# Side-chain swaps in a minibinder against RPAC2

Target, the RPAC2 subunit of RNA polymerases I and III from Endopterygota: MGALAEVAGDENNGEGSRTFVFQDEGHTLGNALKTIISRYPDVDFCGYTIPHPTENKLHFRIQSSQGRAIDILKRGLEDLEKICDHTIDTFEKEVKQFKVPVT

Starting binder, 91 residues: SNISLDELKSRIKAFIDFLKNNPRLKKEFPDDKEFQEKRDEAIKKLEDLLKEVDKAEKKGKKKADYDLLVKFVFILEFIIILVKEKLKELN

Folding the sequences together gives this model.
């Protein structure tokens, strides 16, 4: 994963509301992570922007009254990785069903 | 948490080979134009992704970023649906 930083000067300064900056990430990660995190029951708001499309920076916002935004982000990334691993395993299982039988 | 670009490249190449050269896919659906078009679309998407992997390697990166990994997974989901439909037809 590329560099990750919190945005300084966030007016919602509790640990429950943060904006994170991902380097070298774009709409693909933004949409996937938003879809995953938005469904968590402890998340009040989740969204992303790409303020300067030429800079390849993703600004990702999480707001929660029930937990730390950084912990929610970590959980979201772990769940995304689990979904990706599951999809790869499913595909490899389906491919095996097309193998030429050994005579 | 980060898959290596070498591992991702290897998997992309293996899946392109599967789609192009698997004997059952070649023999079982010779007249199904919709399947052939979707298979060719999937191959094209994987080939384009392989070019993105090559570009990342030229920049000196060793690990795939999340955008690259998620693009790969979306292509696999498309292929999984296509292959499962054809497995049902074979049974």

The site included an acidic target loop (D24, E25, G26), the adjoining helix (T28, L29, A32), and a long helical stretch where L77, L80, I88, F91 and F98 lay among E81, E92 and E94. All structures and binding outcomes here were computed, not measured.

Each variant was made from, and compared with, the best design so far, called the reference. Swaps always name binder residues. The first reference was the starting binder, which had no reliable placement on the target.

1. According to the prediction, the L87->R variant bound about as well as the reference. The swap put a positive charge on helix 4, but neither design was placed firmly enough to compare contacts. L87 stayed.

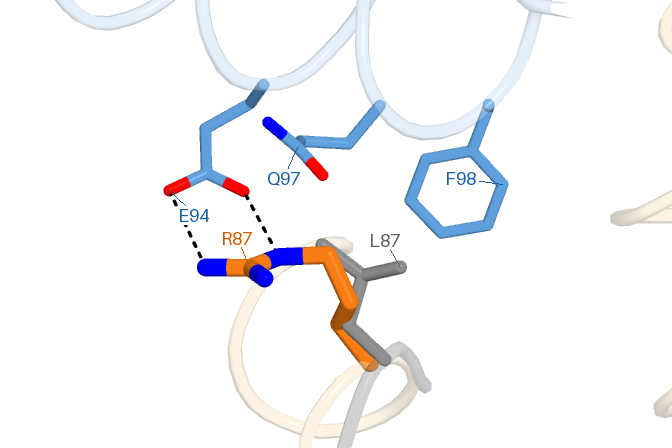
L87->R with target E94, Q97 and F98; close-ups show the old side chain in gray, the new in orange and target residues in blue. Only one of the repeated predictions is pictured each time, with dashes for its possible hydrogen bonds; only those that persist from model to model count as bonds in the text.

2. The computed outcome of K61->M was a loss of engagement. A loop lysine became neutral, and the binding geometry remained uncertain, so no contact explained the decline. K61 was retained.

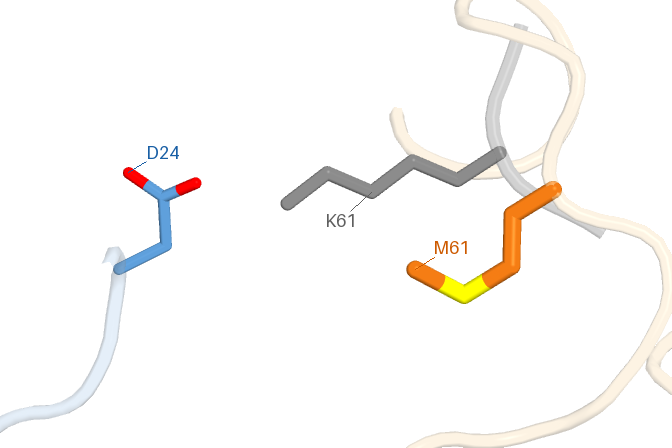
K61->M with target D24.

3. The binder bearing D65->S was predicted to stick better than the reference. It now had a credible pose, with loop residue S65 just brushing target D24 and E25. Removing a negative charge beside two acids probably eased repulsion. This variant became the reference.

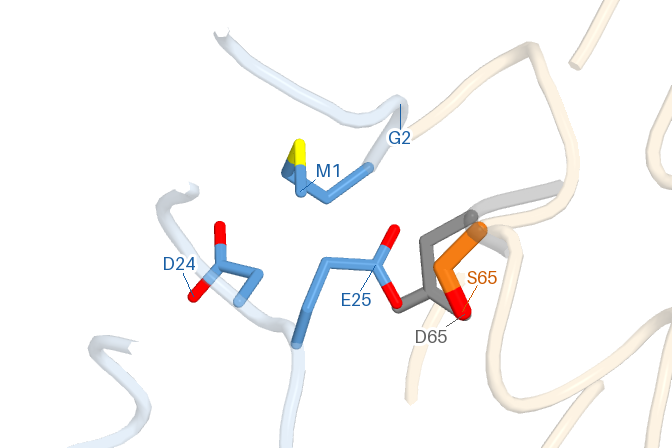
D65->S with target D24 and E25.

4. For V73->A, the prediction was a loss of affinity. On helix 4, V73 had rested against target C84 and T87; with alanine, the pose became uncertain. This reference may have needed the packing of valine's two extra carbons, and V73 stayed.

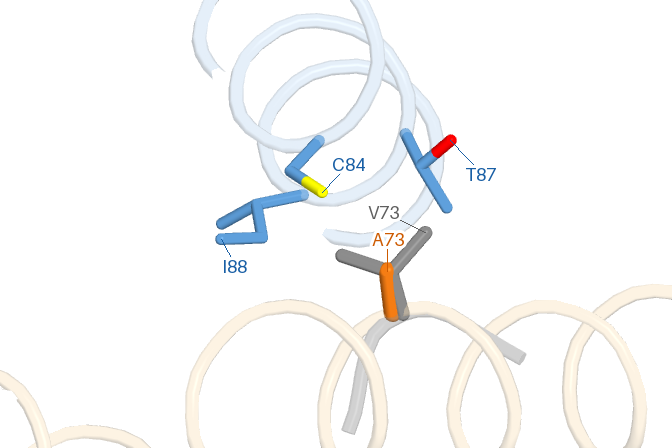
V73->A with target C84, T87 and I88.

5. As modelled, the V70->W variant bound far worse than the reference. V70, on helix 4, had nestled against target T28, A32 and L80. The bulky indole probably did not fit that space, and no dependable pose remained. The swap was dropped.

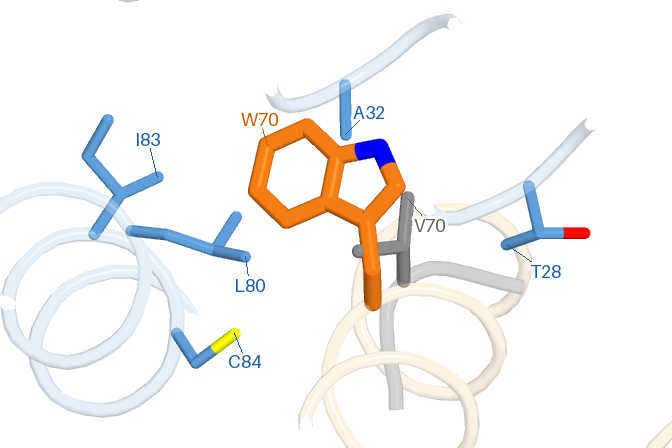
V70->W with target T28, A32 and L80.

6. The predicted outcome of Y66->F was weaker engagement. Y66, on helix 4, had touched target E25, L29, L77 and E81, with a backbone hydrogen bond to E25 and another hydrogen bond to E81. Phenylalanine left the placement unresolved, suggesting that the hydroxyl helped hold this reference. Y66 stayed.

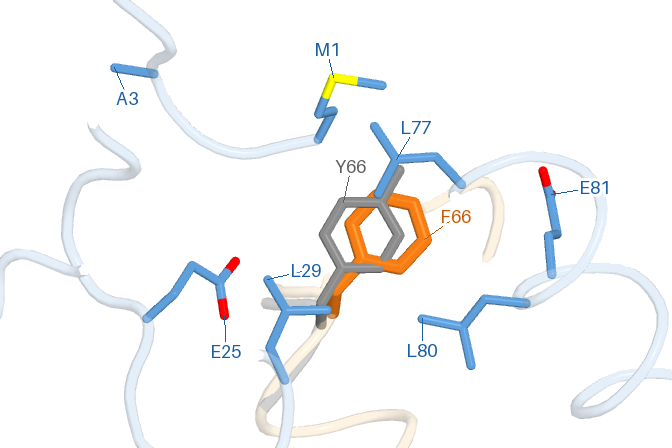
Y66->F with target E25, L29, L77 and E81.

7. The binder bearing Y66->H was expected to stick far worse than the reference. It could not be positioned reliably. Histidine's smaller, more polar ring was presumably a poor partner for target L29 and L77, and it was not kept.

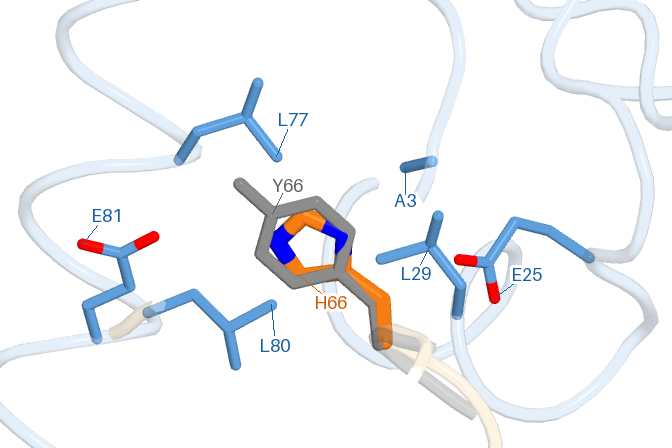
Y66->H, laid onto the reference's pose, with target E25, L29, L77 and E81.

8. For D67->L, the prediction was a large loss of affinity. D67, on helix 4, had hydrogen-bonded to the backbone of target G26 and L29, touched T28, and bonded through its own backbone to E25. Leucine gave no trustworthy pose. The carboxylate's hydrogen bonds apparently outweighed its repulsion from target E25, and D67 stayed.

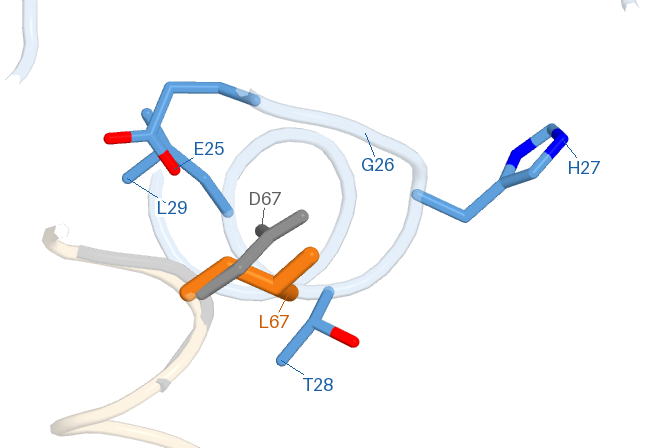
D67->L, laid onto the reference's pose, with target E25, G26, T28 and L29.

9. According to the prediction, the S65->W variant bound worse than the reference. Serine had only grazed target D24 and E25, and tryptophan left the pose in doubt. A large ring may have been awkward beside this polar loop. S65 remained.

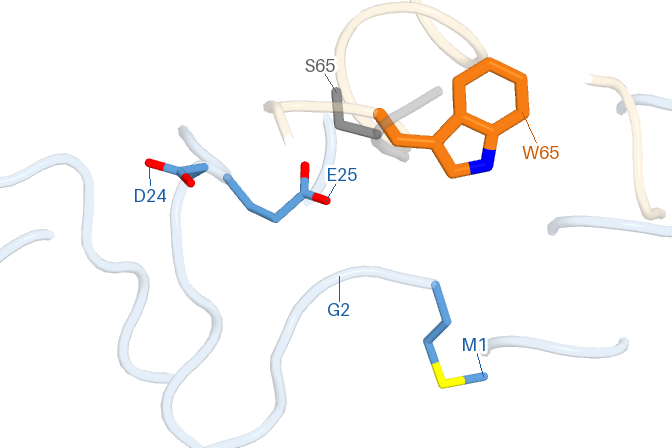
S65->W with target D24 and E25.

10. The computed outcome of S65->H was a steep loss of engagement. Serine's light contact again gave way to an uncertain placement, and the swap was dropped. The position seemed to suit a small, uncharged residue, though the contacts did not explain why histidine cost more than tryptophan.

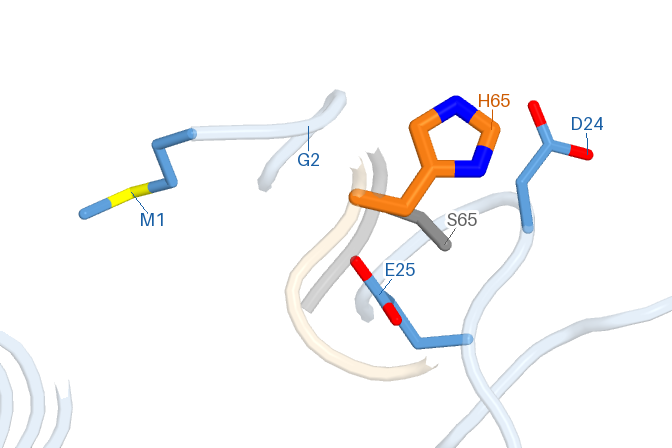
S65->H with target D24 and E25.

11. The binder bearing L87->R, now alongside S65, was predicted to stick far better than the reference. Leucine had leaned on target Q97 and F98; arginine kept both contacts and added a salt bridge to E94. The swap had been neutral in variant 1, so the bridge perhaps paid off only once the binder was seated. R87 was carried forward.

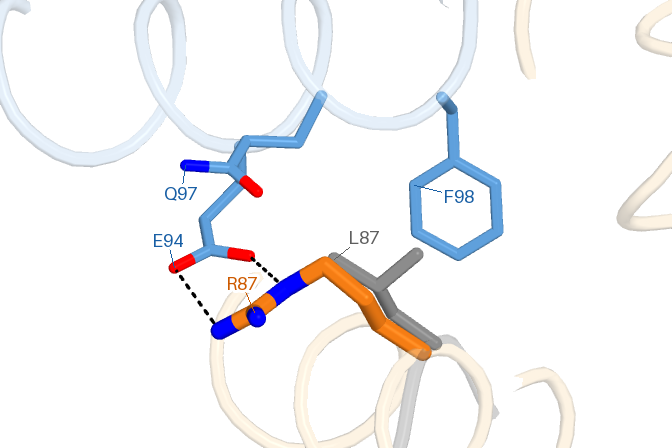
L87->R with target E94, Q97 and F98.

12. For V83->L, the prediction was a large gain of affinity. Valine, on helix 4, had reached only target F98, whereas leucine met both F98 and E94. Its extra carbon probably filled the space between the helices better. This variant became the reference.

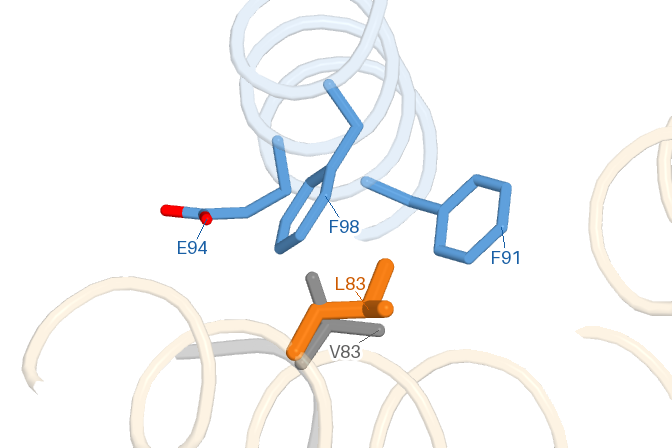
V83->L with target F91, E94 and F98.

13. As modelled, the L83->S variant bound far worse than the reference. Serine scarcely reached target E94 and F98, and binder R87 also lost contact with F98. New contacts from binder F29 to F98, I80 to E94 and R87 to Q97 apparently could not replace leucine's nonpolar bulk. L83 stayed.

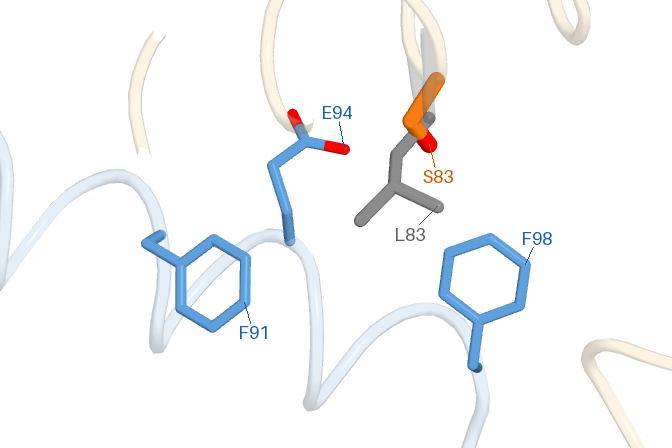
L83->S with target F91, E94 and F98.

14. The predicted outcome of F15->A + Y66->F + V73->A was improved engagement. A15, on helix 1, still touched target F91, and A73 still met C84 and T87. F66 kept the backbone bond to target E25 and the packing against L29 and L77, but lost the E81 hydrogen bond and the packing against E25, L80 and E81. Binder N2 gained contact with E81. Two of these swaps had hurt singly in an earlier reference, and F15->A was never tried alone, so none could take the credit. All three were carried forward.

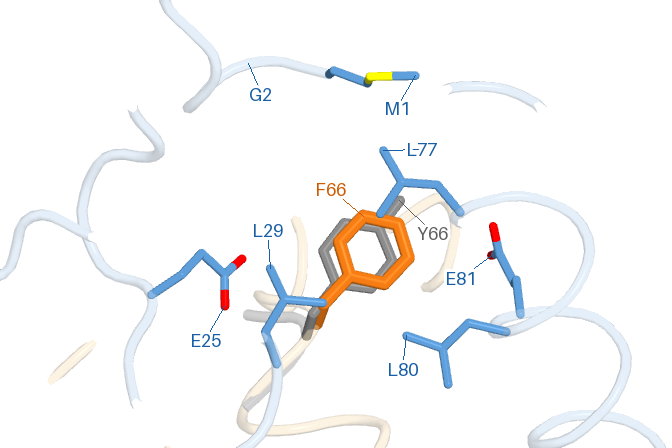
Y66->F, one of the three swaps, with target E25, L29, L77, L80 and E81.

15. The binder bearing F66->L was expected to stick far worse than the reference. Leucine kept target L29 and traded L77 for L80, but the backbone bond to E25 disappeared. Binder N2 lost its packing against E81, while V70 gained contact with C84. A large aromatic ring probably seated this end of helix 4 better, and F66 stayed.

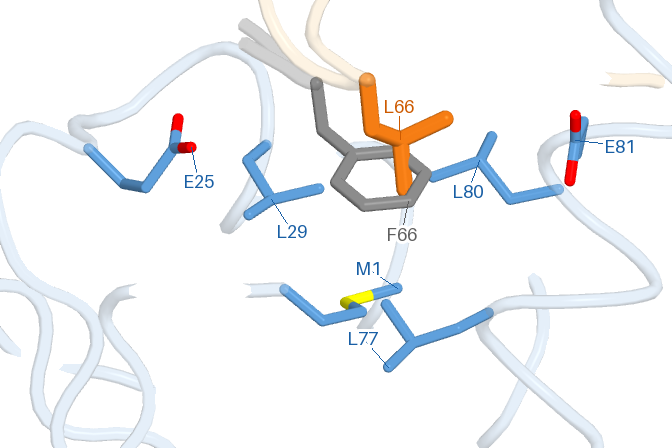
F66->L with target E25, L29, L77 and L80.

16. For L83->Y, the prediction was a loss of affinity. Both side chains lay against target F98. Elsewhere, binder F18 and V70 gained contacts with F91 and C84, respectively, while binder E77 and K84 lost theirs with T87 and E94. The larger ring may have shifted the helix unfavorably. L83 was retained.

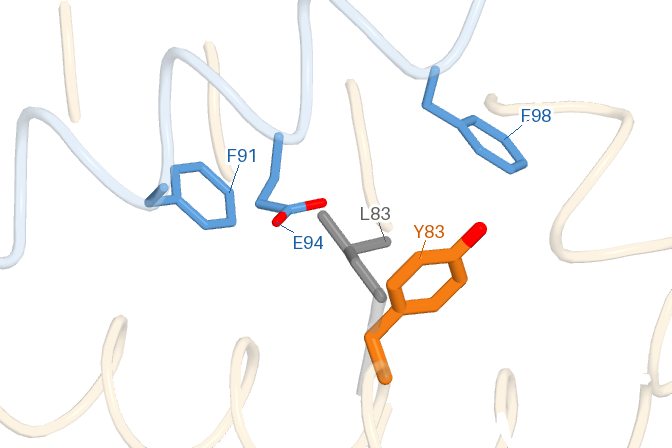
L83->Y with target F91, E94 and F98.

17. According to the prediction, the F66->W variant bound about as well as the reference. Tryptophan preserved phenylalanine's contacts and added packing against target E25, L80 and E81, but binder N2 lost its backbone hydrogen bond to E81. These changes may have offset each other, and F66 stayed.

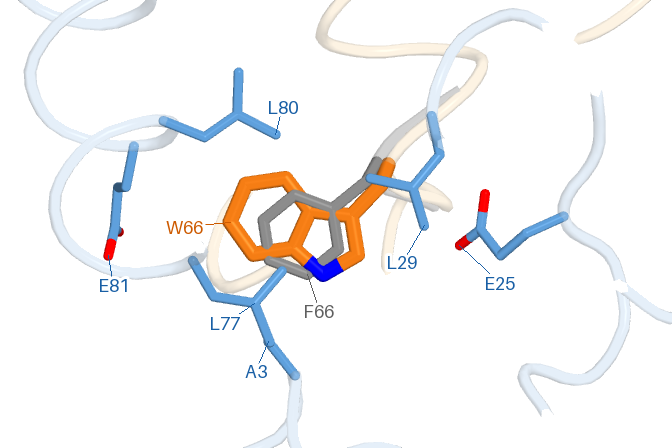
F66->W with target E25, L29, L77, L80 and E81.

The best design was variant 14, which carried F15->A + D65->S + Y66->F + V73->A + V83->L + L87->R. Its interface was modelled with confidence, and its predicted binding was far better than that of the start.

Final binder: SNISLDELKSRIKAAIDFLKNNPRLKKEFPDDKEFQEKRDEAIKKLEDLLKEVDKAEKKGKKKASFDLLVKFAFILEFIIILLKEKRKELN

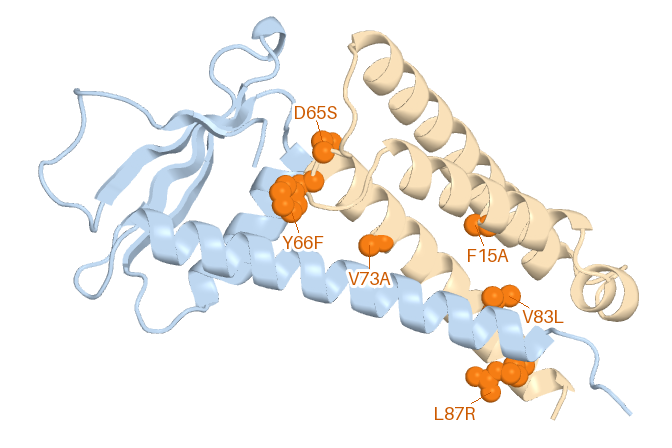
The final complex, with the target in pale blue, the binder in pale orange and side chains that differ from the start as orange spheres.

The predictions favored a binder that laid helix 4 along the site, supported by helices 1 and 2. Near the target's acidic loop, they preferred a small, uncharged residue at binder position 65, a large aromatic ring at 66, and aspartate at 67 to bond with the target backbone. Compact valine suited position 70, and lysine suited 61, where it formed a salt bridge to target D24 in the final complex. At the other end, they favored medium-sized, nonpolar leucine at 83 against target F98, and arginine at 87 paired with target E94. In between, binder F72, L76, I79 and I80 covered target I88 and F91, though none was varied.

The predictions disfavored an acid or a ring at binder position 65, histidine or leucine at 66, leucine at 67, tryptophan at 70, methionine at 61, and either a small residue or tyrosine at 83. Alanine at 73 and the removal of the hydroxyl at 66 were favored only in combination with F15->A in a later reference, so their value should be judged in the design that carries them.